# Editing a nanobody against a DUF6883 domain protein

The starting design is a nanobody modelled against a DUF6883 domain-containing protein from Desulfobacterales. All structures and outcomes here are computed, with no experimental check.

Starting design: QVQLVESGGGLVQAGGSLRLSCAASGYISFIHIYGWFRQAPGKEREGVAAMSVFLGYTLYADSVKGRFTISRDKGKNTVYLQMDSLKPEDTATYYCAAEGWGRGDYDEYQWGQGTQVTVSS

Target (possibly one domain of the protein): MTLGDIVDEIFIDPRKLTHYALNLNSLHGKHKAIVFQKVFNYNQNNHNHLLKQLQNKALKSETFFHSKDKYGSRYTVDIDIEGINKQKGTVRTGWIITKNSNQARLATIYVLKEKK

Numbering is sequential along each chain. In CDR3, W101 lies on the target's strands, while E99 and D107 form salt bridges with target K32. CDR2 covers the target's helix from H31 to K38 and its strand from Y110 to E114. CDR1 reaches both of these and target H66.

## Step 1: F54W and R103K

Binder F54 rests against target Y110 and L112, and R103 lies along target R74, hydrogen-bonding to it through the backbone. Computed binding goes down sharply, so the starting design remains the current lead.

The variant has no reliable pose. Tryptophan may be too bulky here, but the two edits can't be separated.

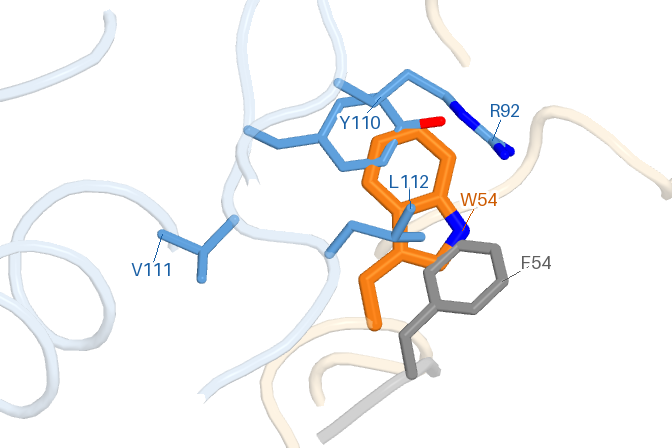
F54W overlaid on the earlier pose near target R92, Y110, V111 and L112, with the old side chain gray, the new one orange and the target blue. Dashes in these pictures mark polar contacts in a single prediction; the text follows the consensus of the predictions, so the two can differ.

## Step 2: W101Y

Binder W101 spans a broad patch that includes target H66, R74 to T76, G94 to I96 and T108. The variant is far inferior by the score and is dropped.

Its placement is uncertain. The smaller, more polar tyrosine probably can't cover the surface that the indole ring does.

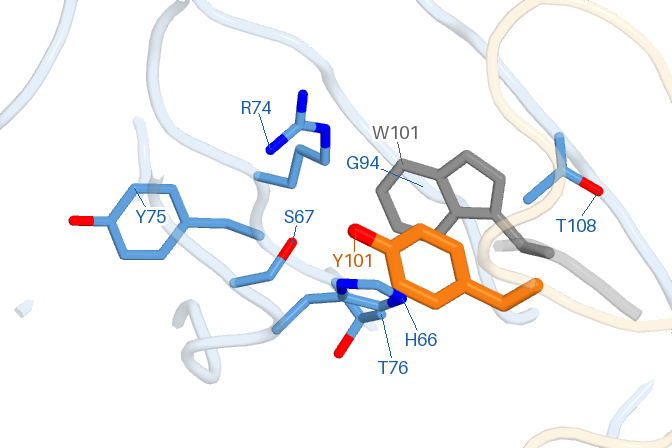
W101Y overlaid on the earlier pose, among target H66, R74, T76, G94 and T108.

## Step 3: G102L

The backbone of G102 in CDR3 hydrogen-bonds to target H66. With leucine, computed binding goes up, and this becomes the current lead.

L102 only grazes target H66 and S67, so contacts don't explain the gain. Replacing a flexible glycine may steady the loop.

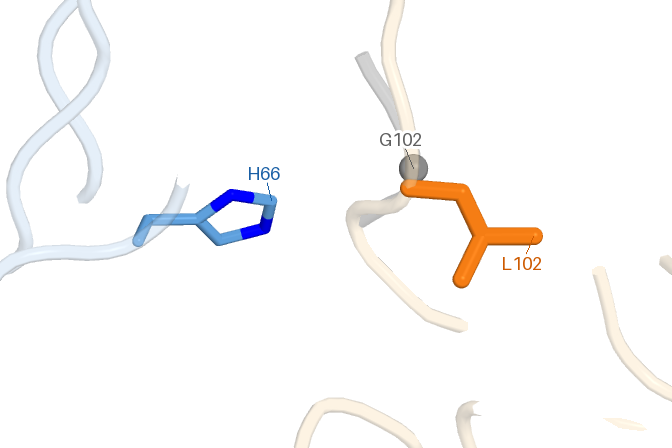
G102L beside target H66.

## Step 4: L55Y and D105E

L55 in CDR2 sits against target V111, L112 and K113, and the backbone of D105 in CDR3 bonds to target K16. The pair scores as far inferior and is discarded.

Y55 moves to target V35, V39 and E114, hydrogen-bonding to E114 while binder Y57 loses that bond. E105 keeps its backbone bond and adds target I96 and a salt bridge to target R105. Competition between the tyrosines is a plausible cause, though not isolated.

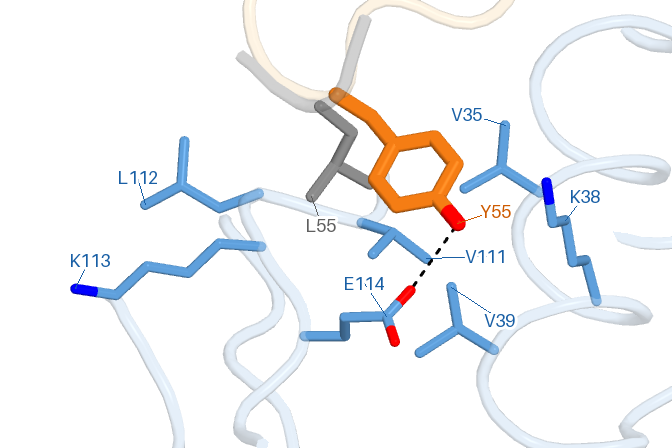
L55Y between target V35, K38 and V39 and the V111 to E114 strand.

## Step 5: Y27V and R103S

Y27 in CDR1 touches target H66 and bonds to its backbone, while binder R103 holds target R74 by a backbone bond. Computed binding is essentially unchanged, and the current lead stays.

V27 has no lasting contact, and S103 keeps the backbone bond. Neither original side chain seems essential.

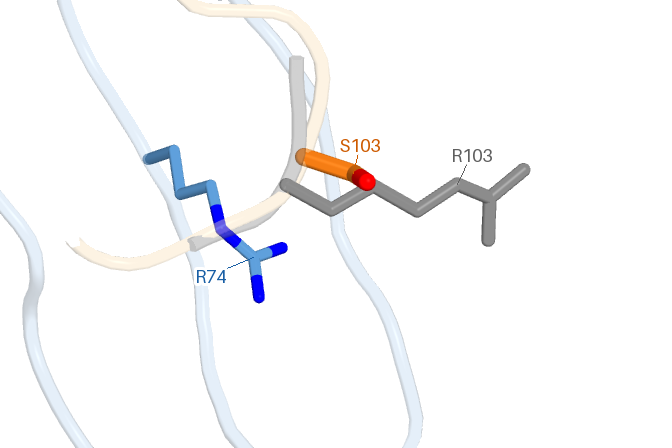
R103S next to target R74.

## Step 6: I33A and F54G

I33 in CDR1 touches target H31, and F54 in CDR2 covers target Y110 and L112. The result is inferior by the score and isn't kept.

A33 still reaches H31, but G54 makes no stable contact. Binder L55 trades target L112 for E114, and binder E99 gains a bond to target H31. Losing the aromatic ring is the likelier cost, although A33 may contribute.

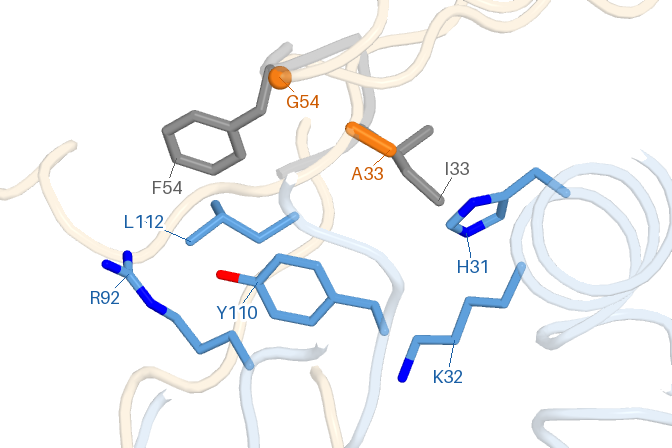
F54G and I33A with target H31, K32, R92, Y110 and L112.

## Step 7: S52N

S52 in CDR2 only brushes target H31. Asparagine sends computed binding down, so serine stays.

N52 now presses against target V35. The added contact doesn't pay, perhaps because a polar amide gives up water to sit beside a hydrophobic side chain.

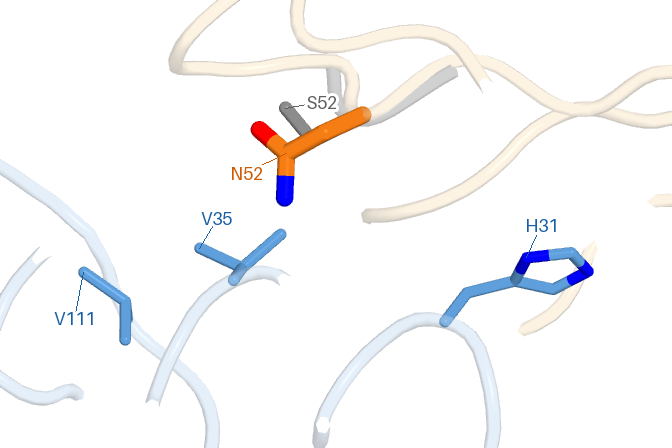
S52N near target H31, V35 and V111.

## Step 8: L59E and L102V

L59 in CDR2 lies on target K30, H31 and I34, while binder L102 skims target H66 and S67. By the score, the variant is far inferior, and it is set aside.

No dependable pose emerges. Putting a charge against target I34 is a reasonable suspect, but valine could also disturb CDR3.

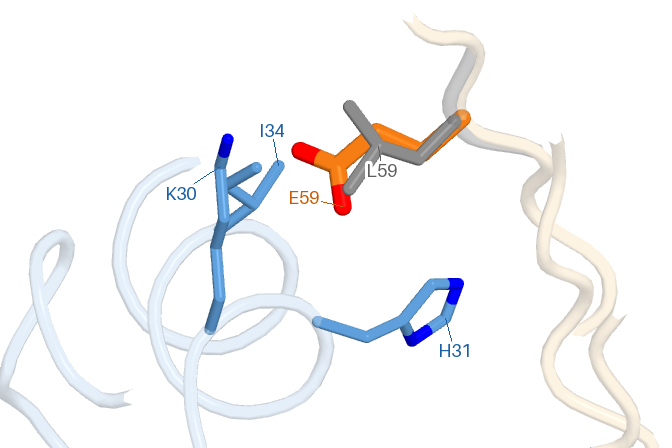
L59E overlaid on the earlier pose by target K30, H31 and I34.

## Step 9: L102R and G104K

Both CDR3 residues make only light contact, L102 with target H66 and S67, and G104 with target I96 and A107. Computed binding goes down steeply, leaving the current lead in place.

R102 grazes target H66 and R74, K104 grazes target I96, and binder W101 loses its backbone bond to H66. The added positive charge may suit this basic region poorly, or the loop may need glycine at 104.

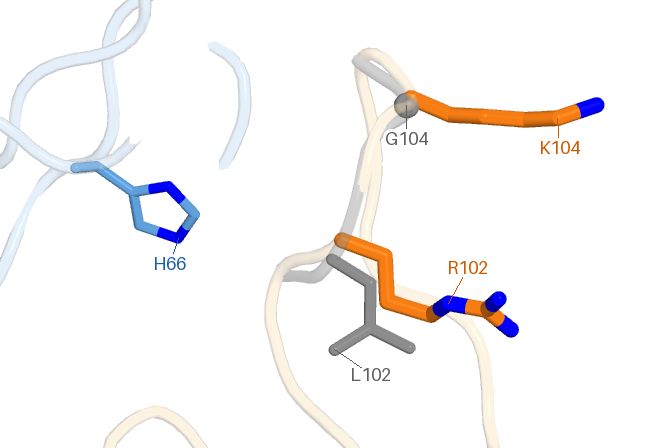
G104K and L102R with target H66.

## Step 10: R103E and Y106N

In CDR3, R103 has its backbone bond to target R74, and Y106 lightly touches target K16 and A107. This pair is far inferior by the score and is rejected.

The pose shifts, leaving E103 without lasting contact and N106 just reaching target K16 and Y20. Binder H32 loses target K32, and binder W101 loses target Y75. The shift probably accounts for the drop, but which edit triggers it is unclear.

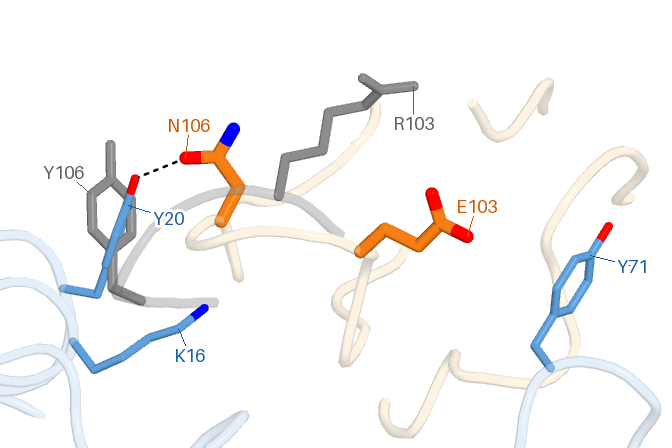
R103E and Y106N near target K16, Y20 and Y71, with the old binder overlaid on the new pose.

## Step 11: I33M and L55V

Binder I33 contacts target H31, and binder L55 lies along target V111 to K113. Computed binding goes up, and both edits enter the current lead.

M33 stays on H31, V55 sits between target V35 and K113, and binder D105 picks up target I96. Flexible methionine and compact valine may fit more easily, though this step can't divide the credit.

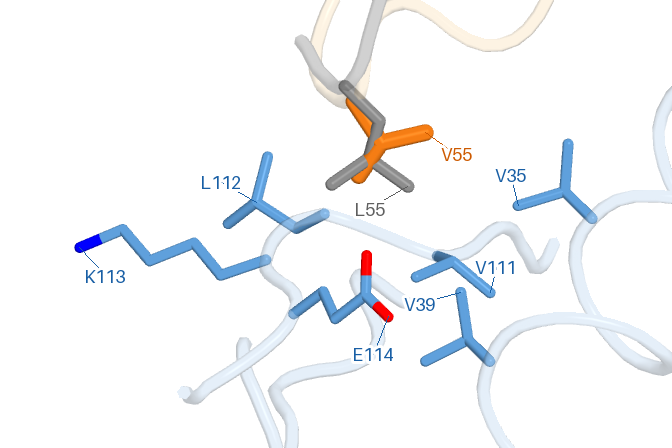
L55V with target V35, V39 and V111 to E114.

## Step 12: V55S and L102G

Binder V55 contacts target V35 and K113, while binder L102 grazes target H66. The variant comes out far inferior by the score, and neither edit is kept.

S55 only skims target V35 and L112. G102 gains a backbone bond to target R74 and binder E99 a salt bridge to target K32, yet binder W101 and D105 both lose target I96. Lost hydrophobic contact and a looser loop could both matter.

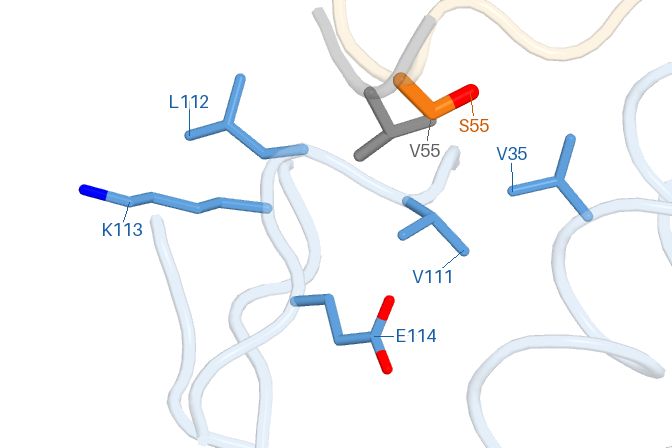
V55S beside target V35 and V111 to E114.

## Step 13: S29G and S52A

S29 in CDR1 has no stable contact, and S52 in CDR2 just reaches target V35. The pair is superior by the score and is carried forward.

Contacts at both sites stay the same, and binder D105 loses target I96 and its salt bridge to target R105, so contacts don't explain the gain. Alanine may suit V35 better than a polar residue does, or glycine may relax CDR1.

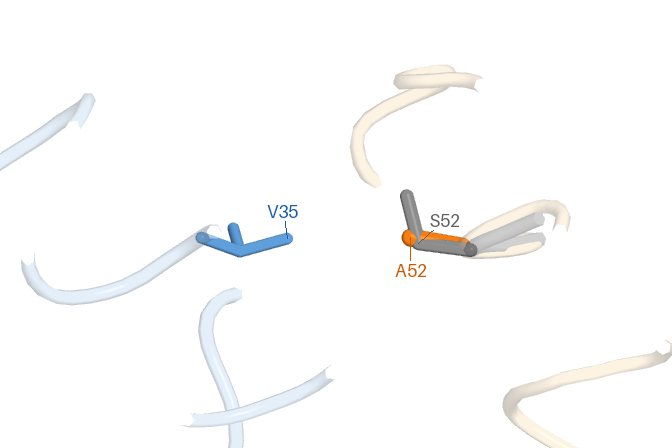
S52A facing target V35.

## Step 14: I28T and M33I

In CDR1, I28 makes no lasting contact and M33 rests on target H31. Computed binding goes down, and the current lead holds.

T28 also stays off the target. I33 touches target H31 and K32, and binder A50 gains H31. However, binder F37 loses target L27, and binder E99 loses its packing with target Y20 and its bond to H31. These indirect losses may outweigh the gains.

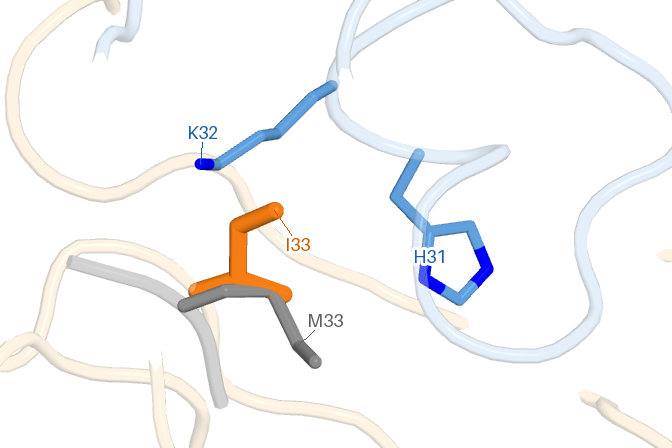
M33I with target H31 and K32.

## Step 15: M33I

Binder M33, on target H31, now changes alone. The variant is inferior by the score, so methionine stays.

I33 and binder A50 both touch H31, and binder L102 gains a backbone bond to target H66. Binder F37 again loses target L27, Y57 loses packing with target E114, and E99 loses its bond to target Y20. Methionine itself therefore helps, perhaps because its unbranched chain lets neighbours settle.

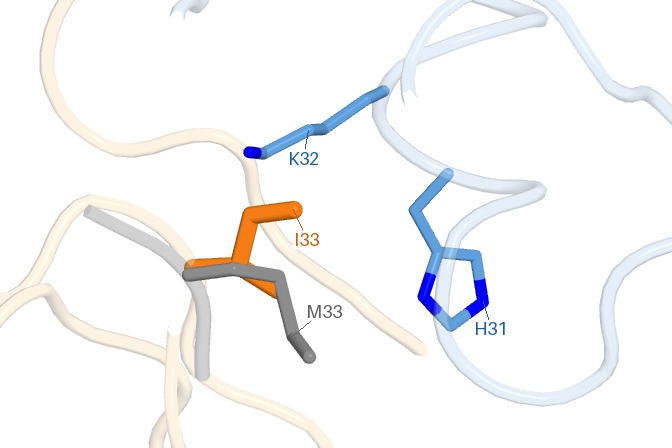
M33I alone, beside target H31 and K32.

## Step 16: E99G and Y106N

Binder E99 hydrogen-bonds to target Y20 and H31 and leans on Y20, while binder Y106 brushes target K16 and A107. Computed binding goes down, and the pair is dropped.

G99 makes no stable contact, and framework W111 loses target H28. N106 gains a bond to target K16, which probably can't replace the glutamate's bonds.

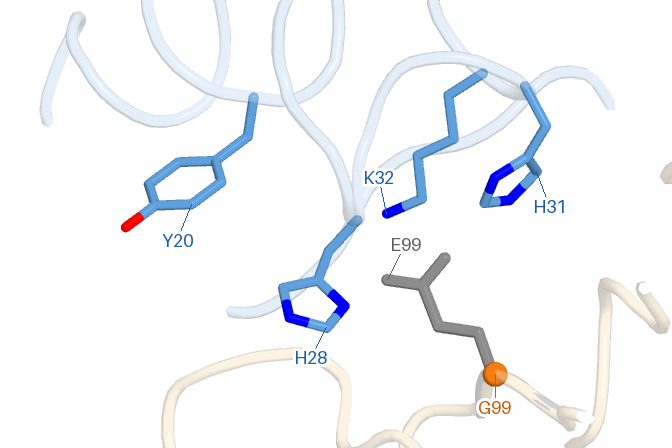
E99G near target Y20, H28, H31 and K32.

## The final design

The best design comes from step 13 and carries S29G, I33M, S52A, L55V and G102L. It is far superior to the start by the score, with a confidently predicted interface.

Final sequence: QVQLVESGGGLVQAGGSLRLSCAASGYIGFIHMYGWFRQAPGKEREGVAAMAVFVGYTLYADSVKGRFTISRDKGKNTVYLQMDSLKPEDTATYYCAAEGWLRGDYDEYQWGQGTQVTVSS

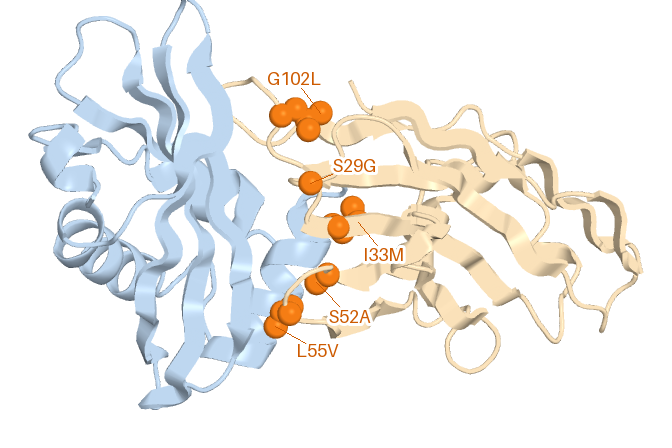
The final complex, with the target pale blue, the binder pale orange and the changed side chains as orange spheres.

## What this target wants

The predictions favor tryptophan at binder position 101, spread across the target's strands, where even tyrosine is costly. They favor leucine over glycine at 102, and methionine over isoleucine at 33 against target H31.

Mostly on the evidence of paired edits, they also favor a hydrophobic CDR2: alanine at 52, phenylalanine at 54, a compact aliphatic residue at 55 and leucine at 59. In the final model, polar contacts join binder Y57 to target E114, binder E99 to target Y20 and H31, and binder D107 to target K32 and T108. Binder positions 103 and 105 bond through the backbone.

The predictions disfavor asparagine at 52. Less certainly, they argue against bulky or polar residues at 55, glutamate at 59 or 103, positive charge at 102 and 104, and glycine at 54 or 99. A new contact is best judged by what its neighbours lose.